# Tuning a Minibinder Against CutA

The target was the divalent-cation tolerance protein CutA from Methanosarcinaceae: MFSIVYTTTKDEEEAKRIAHKLVEQKLAACVNMHPIDSIYMWEGKIEEDREIALSIKTTTCRVEAITECIKRMHSYDLPAIISWEIDGEEEYLKWISDSTTA

Our starting point was this 92-residue minibinder: NNDGNPPPHVSIDRQIFHWIKTAPGLTEGQKERLLKQAEEVKKLIKAGGHDMIPVNEIHRKYAAQLRAAKTAAERYRVLFEMNQAILRELNQ

Computed backbone of the complex, before any changes:
């Protein structure tokens, strides 16, 4: 089973630190990072911020370890950490599996 | 909204700056001391390499105390002690 884990960070530097750690620890095969615009309510006001989204390609059994790793590194008090199962091209999925094997 | 839920999308250092700027009754000298602490917190978090779980636990504990504070003196004490505790954790 394969999954994407999704989180957002305040800037590219934090995103790169998290992405590097996940790949180095073989928790993720690949992390895509892309700038996003976020709109949310904070302290009674609508805020508009730039954030960096991380799309983390992994096996489903790694999702809990990735979640813990992100929580240890993330500067947000309550970071978004969400995930869903994926299907895909068979050779690419095999590469994800090979890249996340300890 | 003061329901006690941690805010998503906001780093703890940004929330600390917000509290210092909006806390009622702080003197300019008190704000200056708190902002110096908050700036150091921001620098250490930006540098990375720390376990943020205990830092977030400190932040949440003192957030509850700040919500309960009734005087400007209490608000200053809570913010100052929080920043010191966070700095001690980040400097380990």
């Amino acid at each position: 089973m394969f999954s994407i884990v999704y989180t957002t960070t305040k800037d590219e530097e934090e995103a790169k630190r998290i992405a590097h750690k996940l790949v180095e620890q073989k928790l993720a095969a690949c992390v895509n990072m892309h700038p996003i615009d976020s709109i949310y309510m904070w302290e009674g006001k609508i805020e508009e911020d730039r954030e960096i989204a991380l799309s983390i390609k992994t096996t489903t059994c790694r999702v809990e370890a990735i979640t813990e790793c992100i929580k240890r590194m993330h500067s947000y008090d309550l970071p978004a950490i969400i995930s869903w199962e994926i299907d895909g091209e068979e050779e690419y999925l095999k590469w994800i599996s090979d890249s996340t094997t300890a | 909204n003061n329901d006690g839920n941690p805010p998503p999308h906001v780093s703890i250092d940004r929330q600390i700056f917000h509290w210092i700027k909006t806390a009622p009754g702080l003197t300019e000298g008190q704000k200056e001391r708190l902002l110096k602490q908050a700036e150091e917190v921001k620098k250490l978090i930006k540098a990375g390499g720390h376990d943020m779980i205990p830092v977030n636990e400190i932040h949440r504990k003192y957030a509850a105390q700040l919500r309960a504070a009734k005087t400007a003196a209490e608000r200053y004490r809570v913010l100052f002690e929080m920043n010191q505790a966070i700095l001690r954790e980040l400097n380990q």

Let's begin with the site. The binder's opening loop and first helix lay across CutA's strand residues Y40, W42, E47, D49 and E51, and its loop from S75 to L78. The second helix reached CutA's D11, E13 and R17, while the third met a target helix ending in K71, R72 and M73, and the loop beyond it.

Every structure and binding effect here came from computation, with nothing measured in the lab. Each design was compared with its parent, the best design up to that point.

## 1. N56K

We start in the binder's third helix, where N56 rested against CutA's D77. Lysine here was predicted to boost binding, and the design became the parent. K56 still touched D77, but also hydrogen-bonded to the target backbone at K71, H74 and Y76. Its long, positively charged side chain probably reached carbonyl oxygens left exposed where the target helix ended.

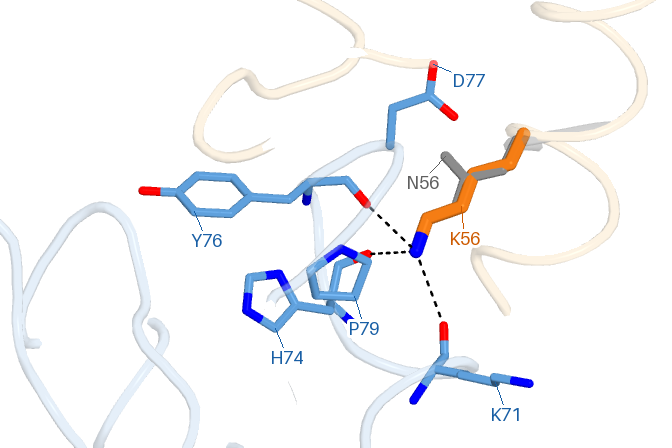
N56K beside CutA's K71, H74, Y76, D77 and P79, with the old side chain gray, the new one orange and target residues blue. Throughout, dashed lines are the polar contacts of just the one model drawn; the text goes by what most predictions agree on, which may be fewer bonds.

## 2. R14I/A47D

In the first helix, R14 hydrogen-bonded to CutA's Y40, lay against W42 and formed salt bridges with E47 and D49. A47, in the second, grazed the target's R17. By the model, this design was less likely to bind. I14 kept only the W42 contact and D47 stayed peripheral, so losing arginine's polar network seemed the likelier cause.

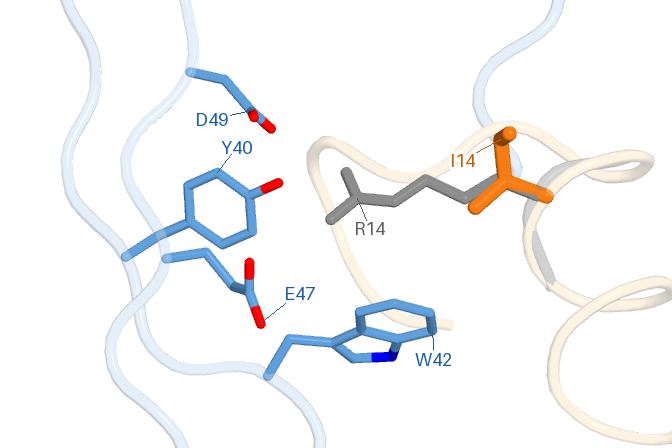
R14I with CutA's Y40, W42, E47 and D49.

## 3. H18F/W19Y

Farther along the first helix, H18 touched CutA's W42 and E43, while W19 had no lasting target contact. The pair was predicted to be advantageous and was carried forward. F18 kept the same partners, Y19 stayed off the interface, and the binder's P7 gained contact with CutA's D77. Phenylalanine may have suited the target's tryptophan, but neither mutation was tested alone.

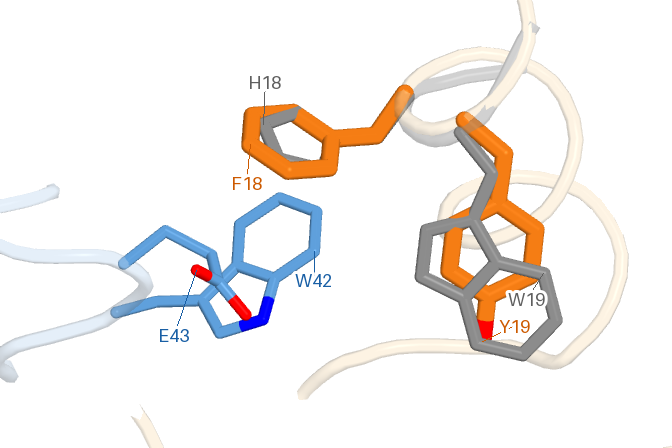
H18F/W19Y with CutA's W42 and E43.

## 4. H9F/S11L/F18I/G48Y

In the opening loop, H9 touched CutA's Y40 and hydrogen-bonded to E51, and S11 met its S75. F18 lay against the target's W42 and E43, and G48 brushed its R17. The model made this design far less likely to bind. It gave no reliable complex to inspect, so a lost hydrogen bond or crowding remained guesses.

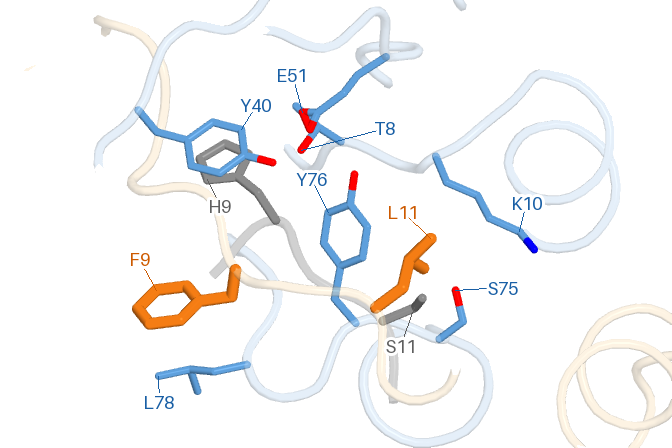
H9F/S11L with CutA's T8, K10, Y40, E51, S75, Y76 and L78.

## 5. P7G/D51N

Both positions lay in binder loops, P7 against CutA's W42 and D77, and D51 in a salt bridge with its R72. These mutations were predicted to diminish binding sharply. G7 hardly reached the target, and N51 touched R72 without the charge pairing. Lost packing, a floppier loop and the missing salt bridge could each have contributed.

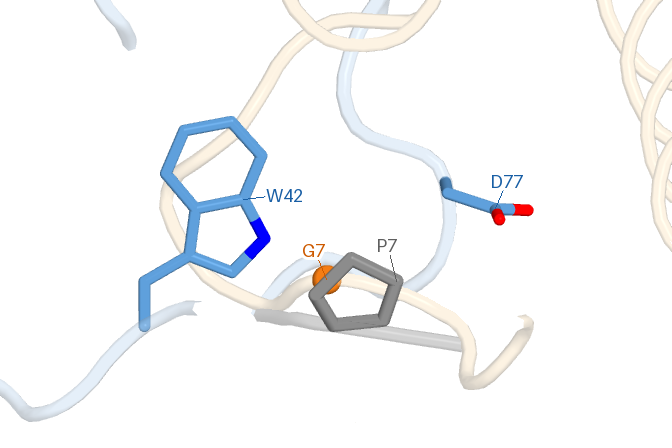
P7G with CutA's W42 and D77.

## 6. N1H/P7Y/M52V/R60Y

N1 skimmed CutA's E43 and G44, and P7 met its W42 and D77. In the third helix, M52 shared a backbone hydrogen bond with the target's R72 and touched H74, while R60 held D77 through a salt bridge and a bond to its backbone. The combination was predicted to be severely damaging. The binder could not be placed with confidence, leaving no contacts to explain why.

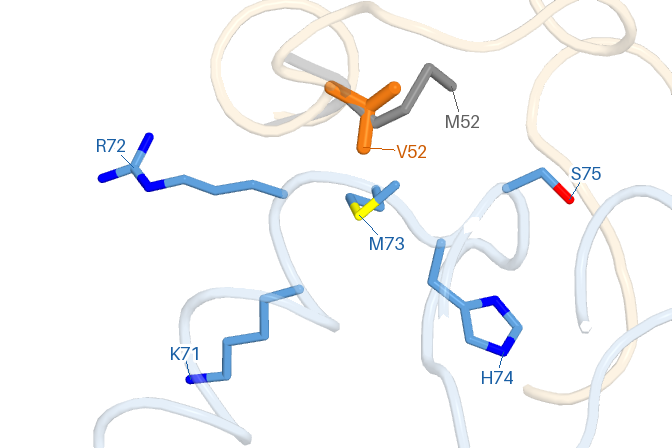
M52V with CutA's K71, R72, M73, H74 and S75.

## 7. I45H/K46H/A47N/M52S

In the second helix, K46 formed salt bridges with CutA's D11 and E13, while I45 and A47 made only glancing contact. M52 sat against the target's R72 and H74. Predicted binding fell steeply. H46 kept a backbone hydrogen bond to CutA's R17 but lost the salt bridges, and the binder's I12 lost its backbone bond to S75. Those losses apparently outweighed new contacts from H45 to the target's S75 and from S52 to its R72.

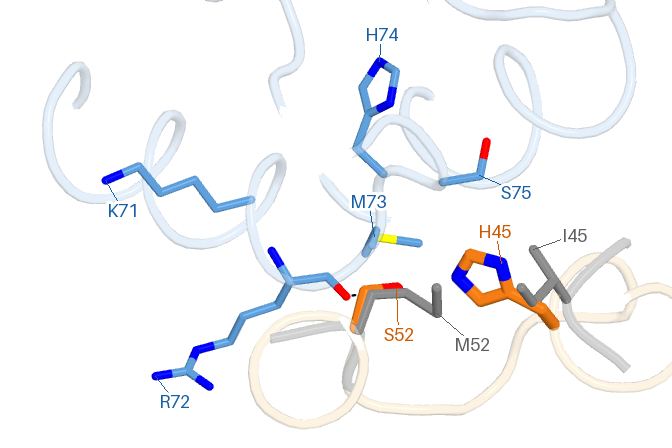
M52S/I45H with CutA's K71, R72, M73, H74 and S75.

## 8. P7T/P8D

Back in the opening loop, P7 touched CutA's W42 and D77, and P8 its L78. Replacing both was predicted to be tolerated, with essentially no change, so the parent stayed. T7 made a backbone hydrogen bond to the target's L78, while D8 only skimmed the surface. The new bond may have offset the lost packing.

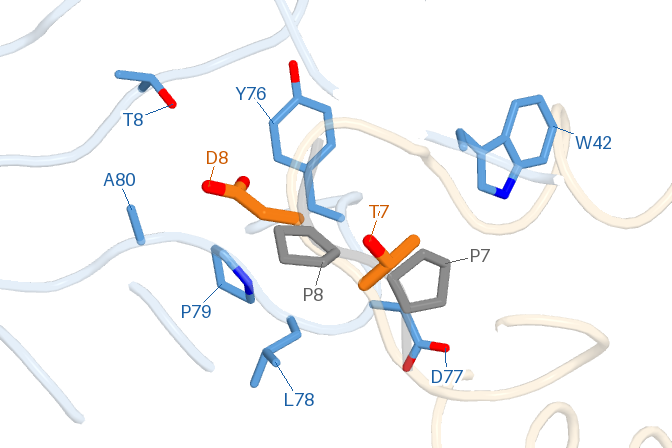
P7T/P8D with CutA's T8, W42 and Y76 through A80.

## 9. D13A/K56T

The binder's D13, in the first helix, formed a salt bridge with CutA's K10, and K56 bonded to the target backbone at K71, H74 and Y76. This design was less likely to bind, by the model. A13 had no steady contact, and T56 scarcely reached the target. Threonine was probably too short, although the lost salt bridge may also have mattered.

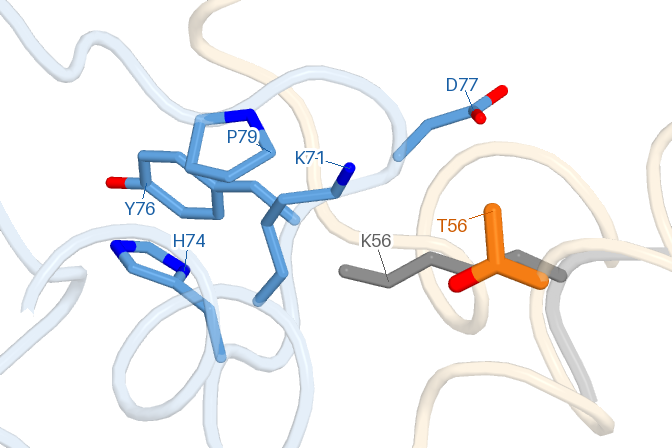
K56T with CutA's K71, H74, Y76, D77 and P79.

## 10. S11Q/I45Q/K46R/A47Y

S11 touched CutA's S75, K46 paired with its D11 and E13, and I45 and A47 lay at the fringe near its R17. Together, these mutations were predicted to diminish binding greatly. No dependable arrangement of the two proteins emerged, so the cause stayed unresolved.

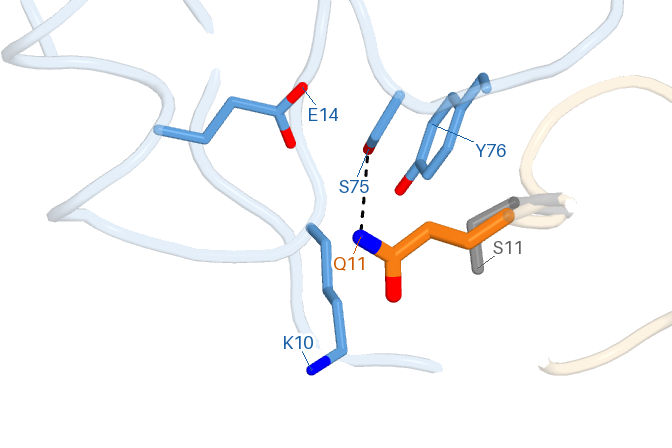
S11Q with CutA's K10, E14, S75 and Y76.

## 11. K56H

Here K56, with its bonds to the backbone of CutA's K71, H74 and Y76, was changed alone. Histidine was predicted to be damaging. H56 bonded to the target's H74, Y76 and D77 but missed K71, and the binder's V10 lost a backbone bond to D77. Taken with asparagine and threonine, this suggested that the site favored lysine's reach and dependable positive charge.

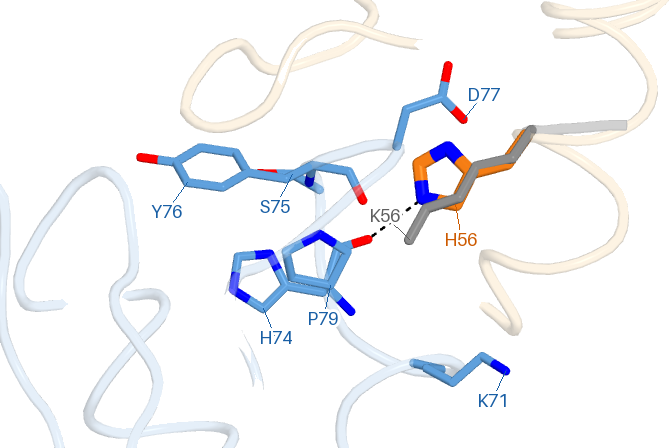
K56H with CutA's K71, H74, S75, Y76, D77 and P79.

## 12. R14W/F18H

R14 engaged CutA's Y40, W42, E47 and D49, with F18 alongside on its W42 and E43. By the model, the resulting design was much less likely to bind. Both new residues touched only W42, and the opening-loop prolines lost contacts. As with isoleucine, tryptophan at position 14 probably could not replace a charge facing acidic residues.

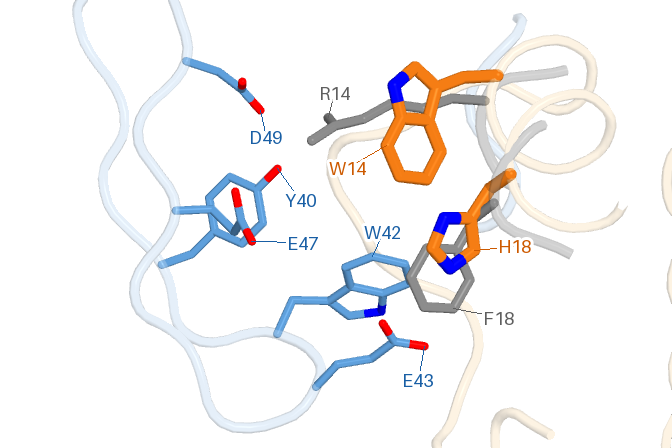
R14W/F18H with CutA's Y40, W42, E43, E47 and D49.

## 13. V10Y/Q15N/F18Y/A47Q

V10 and F18 both touched CutA's W42, Q15 hydrogen-bonded to its D77, and A47 grazed its R17. This set was predicted to be highly damaging. Y10 kept the backbone bond to the target's D77 but left W42, N15 and Y18 had no steady contacts, and Q47 stayed marginal. Perhaps the bulkier Y10 displaced the opening loop, since the binder's P6 and P7 also lost packing.

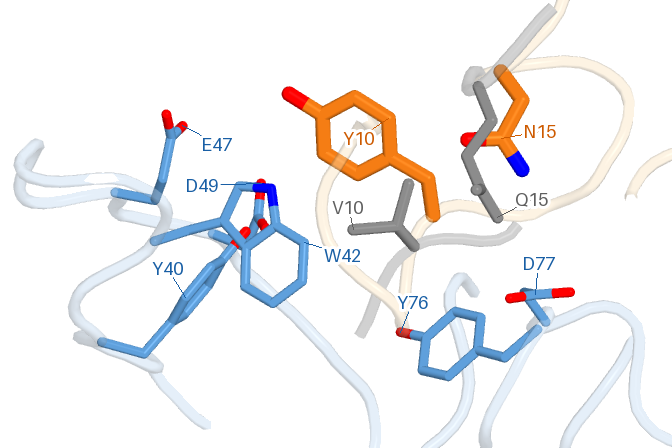
V10Y/Q15N with CutA's Y40, W42, E47, D49, Y76 and D77.

## 14. P6A/Q15R/F18H/K46R

P6 rested on CutA's D77 and L78, Q15 bonded to D77, F18 met its W42 and E43, and K46 paired with its D11 and E13. The mutations were predicted to diminish binding markedly. R15 gained a salt bridge to the target's D77 and H18 a hydrogen bond to E43, but A6 shifted to W42 and R46 lost lysine's salt bridges. Notice that keeping the charge did not keep the pairing, possibly because arginine's shape fitted poorly.

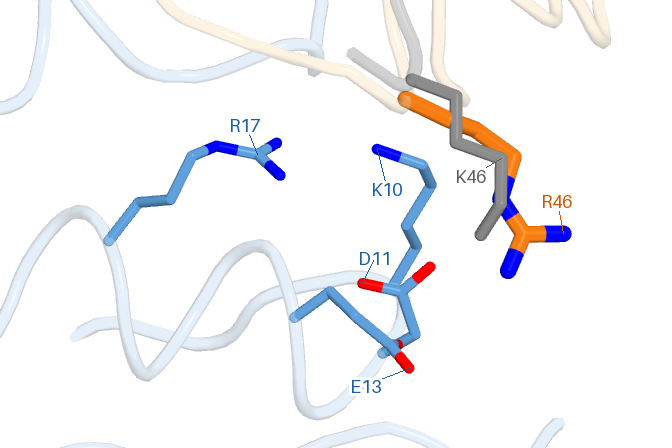
K46R with CutA's K10, D11, E13 and R17.

## 15. K46R/G48P/I53P/R60G

K46 paired with CutA's D11 and E13, G48 brushed its R17, I53 leaned on its K71 and R72, and R60 held its D77. Binding became far less likely, by the model. R46 again missed the acids, now sitting near the target's positive K10. P53 kept only R72, P48 remained peripheral and G60 lost contact. Proline and glycine may also have destabilized the third helix.

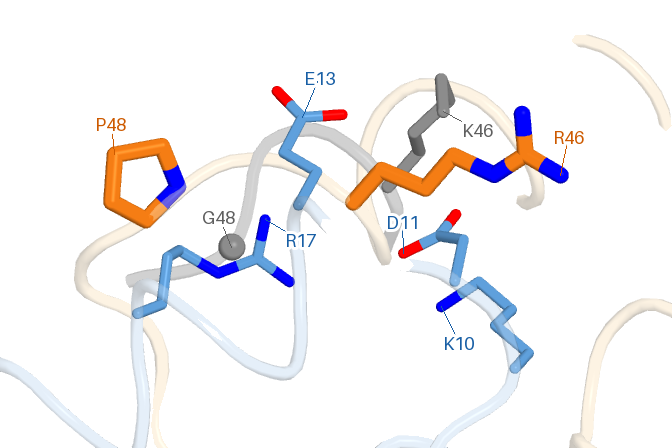
K46R/G48P with CutA's K10, D11, E13 and R17.

## 16. S11T/F18H/Q37E/H59K

S11 touched CutA's S75, and F18 its W42 and E43. Q37 had no steady target contact, and H59, in the third helix, only just reached CutA's D77. This combination was predicted to boost binding and became the parent. T11 touched the target's K10, S75 and Y76, and K59 formed a salt bridge with D77. H18 kept phenylalanine's partners, and E37 stayed away. The added packing and charge pairing were plausible contributors, though neither was isolated.

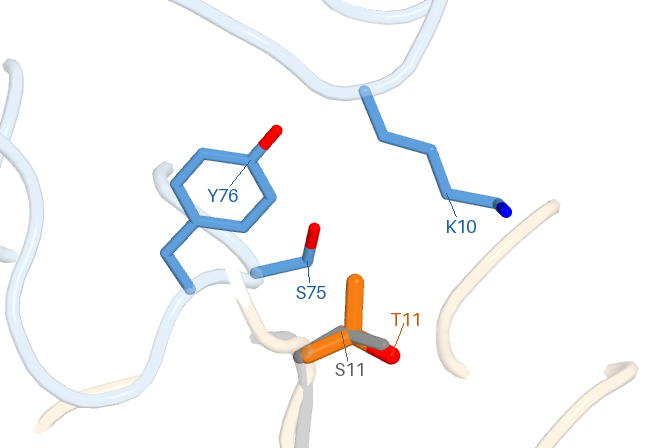
S11T with CutA's K10, S75 and Y76.

## 17. V10K

V10 lay against CutA's W42 and shared a backbone hydrogen bond with its D77. This single mutation was predicted to be strongly damaging. Yet the new lysine hydrogen-bonded to the target's Y40 and formed salt bridges with E47 and D49. Those were already partners of the binder's R14, which lost its Y40 bond, while P7 lost its hold on CutA's D77 and L78. The lysine probably competed with an existing network.

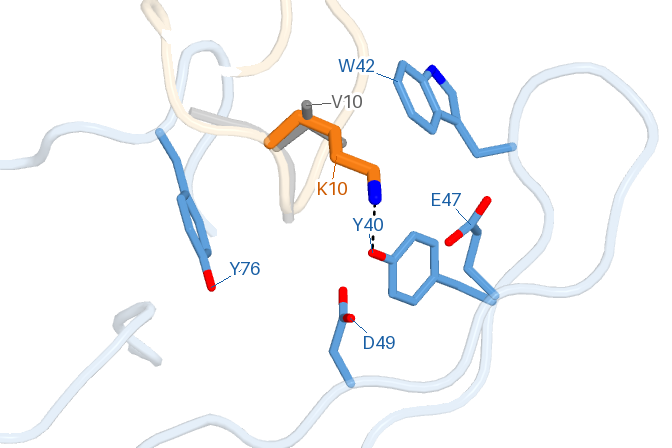
V10K with CutA's Y40, W42, E47, D49 and Y76.

## 18. A47K/I53E

A47 grazed CutA's R17, and I53 leaned on its K71 and R72. The pair was predicted to diminish binding. K47 remained marginal, while E53 touched only R72 and formed no salt bridge. Despite their charges, those target residues may have served mainly as a nonpolar surface, through their long carbon chains.

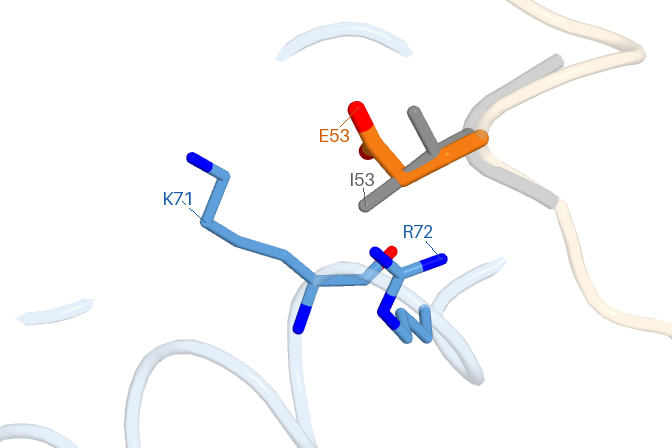
I53E with CutA's K71 and R72.

## What CutA wanted from a binder

The best overall was design 16: NNDGNPPPHVTIDRQIFHYIKTAPGLTEGQKERLLKEAEEVKKLIKAGGHDMIPVKEIKRKYAAQLRAAKTAAERYRVLFEMNQAILRELNQ

It carried S11T/W19Y/Q37E/N56K/H59K, with position 18 back to histidine. By the model, it was far more likely to bind than the starting design, and its interface was predicted with confidence.

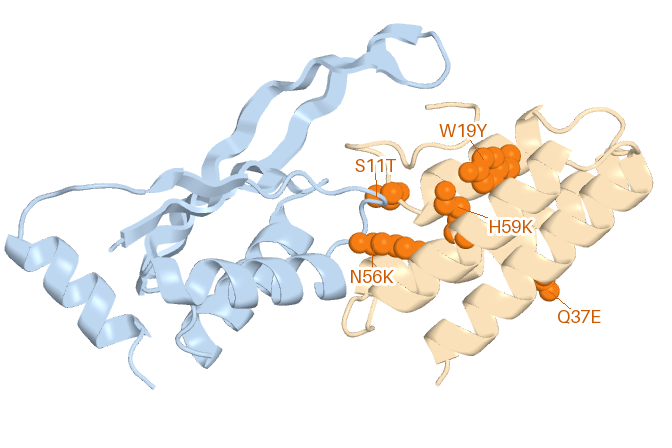
The final complex, with CutA pale blue, the binder pale orange and side chains that differ from the start as orange spheres.

So what should we take away? The predictions favored positive side chains around CutA's K71-to-D77 stretch. The clearest case was the binder's K56, bonding to the target backbone, with K59 and R60 pairing with D77 nearby. They also favored keeping R14 against the target's E47 and D49, and K46 against its D11 and E13, although that evidence came from combined mutations.

Between those charges, the favored binder had compact residues at positions 10 and 11, histidine or phenylalanine at 18 beside CutA's W42, and nonpolar M52 and I53 at the end of the target helix. Its opening loop followed CutA's S75-to-L78 stretch with backbone hydrogen bonds, and tolerated P7T/P8D.

The predictions disfavored shorter side chains at binder position 56, and designs that replaced R14 or K46, enlarged V10, or put proline and glycine into the third helix. They also cautioned against adding a salt bridge to target residues that a neighboring side chain already served.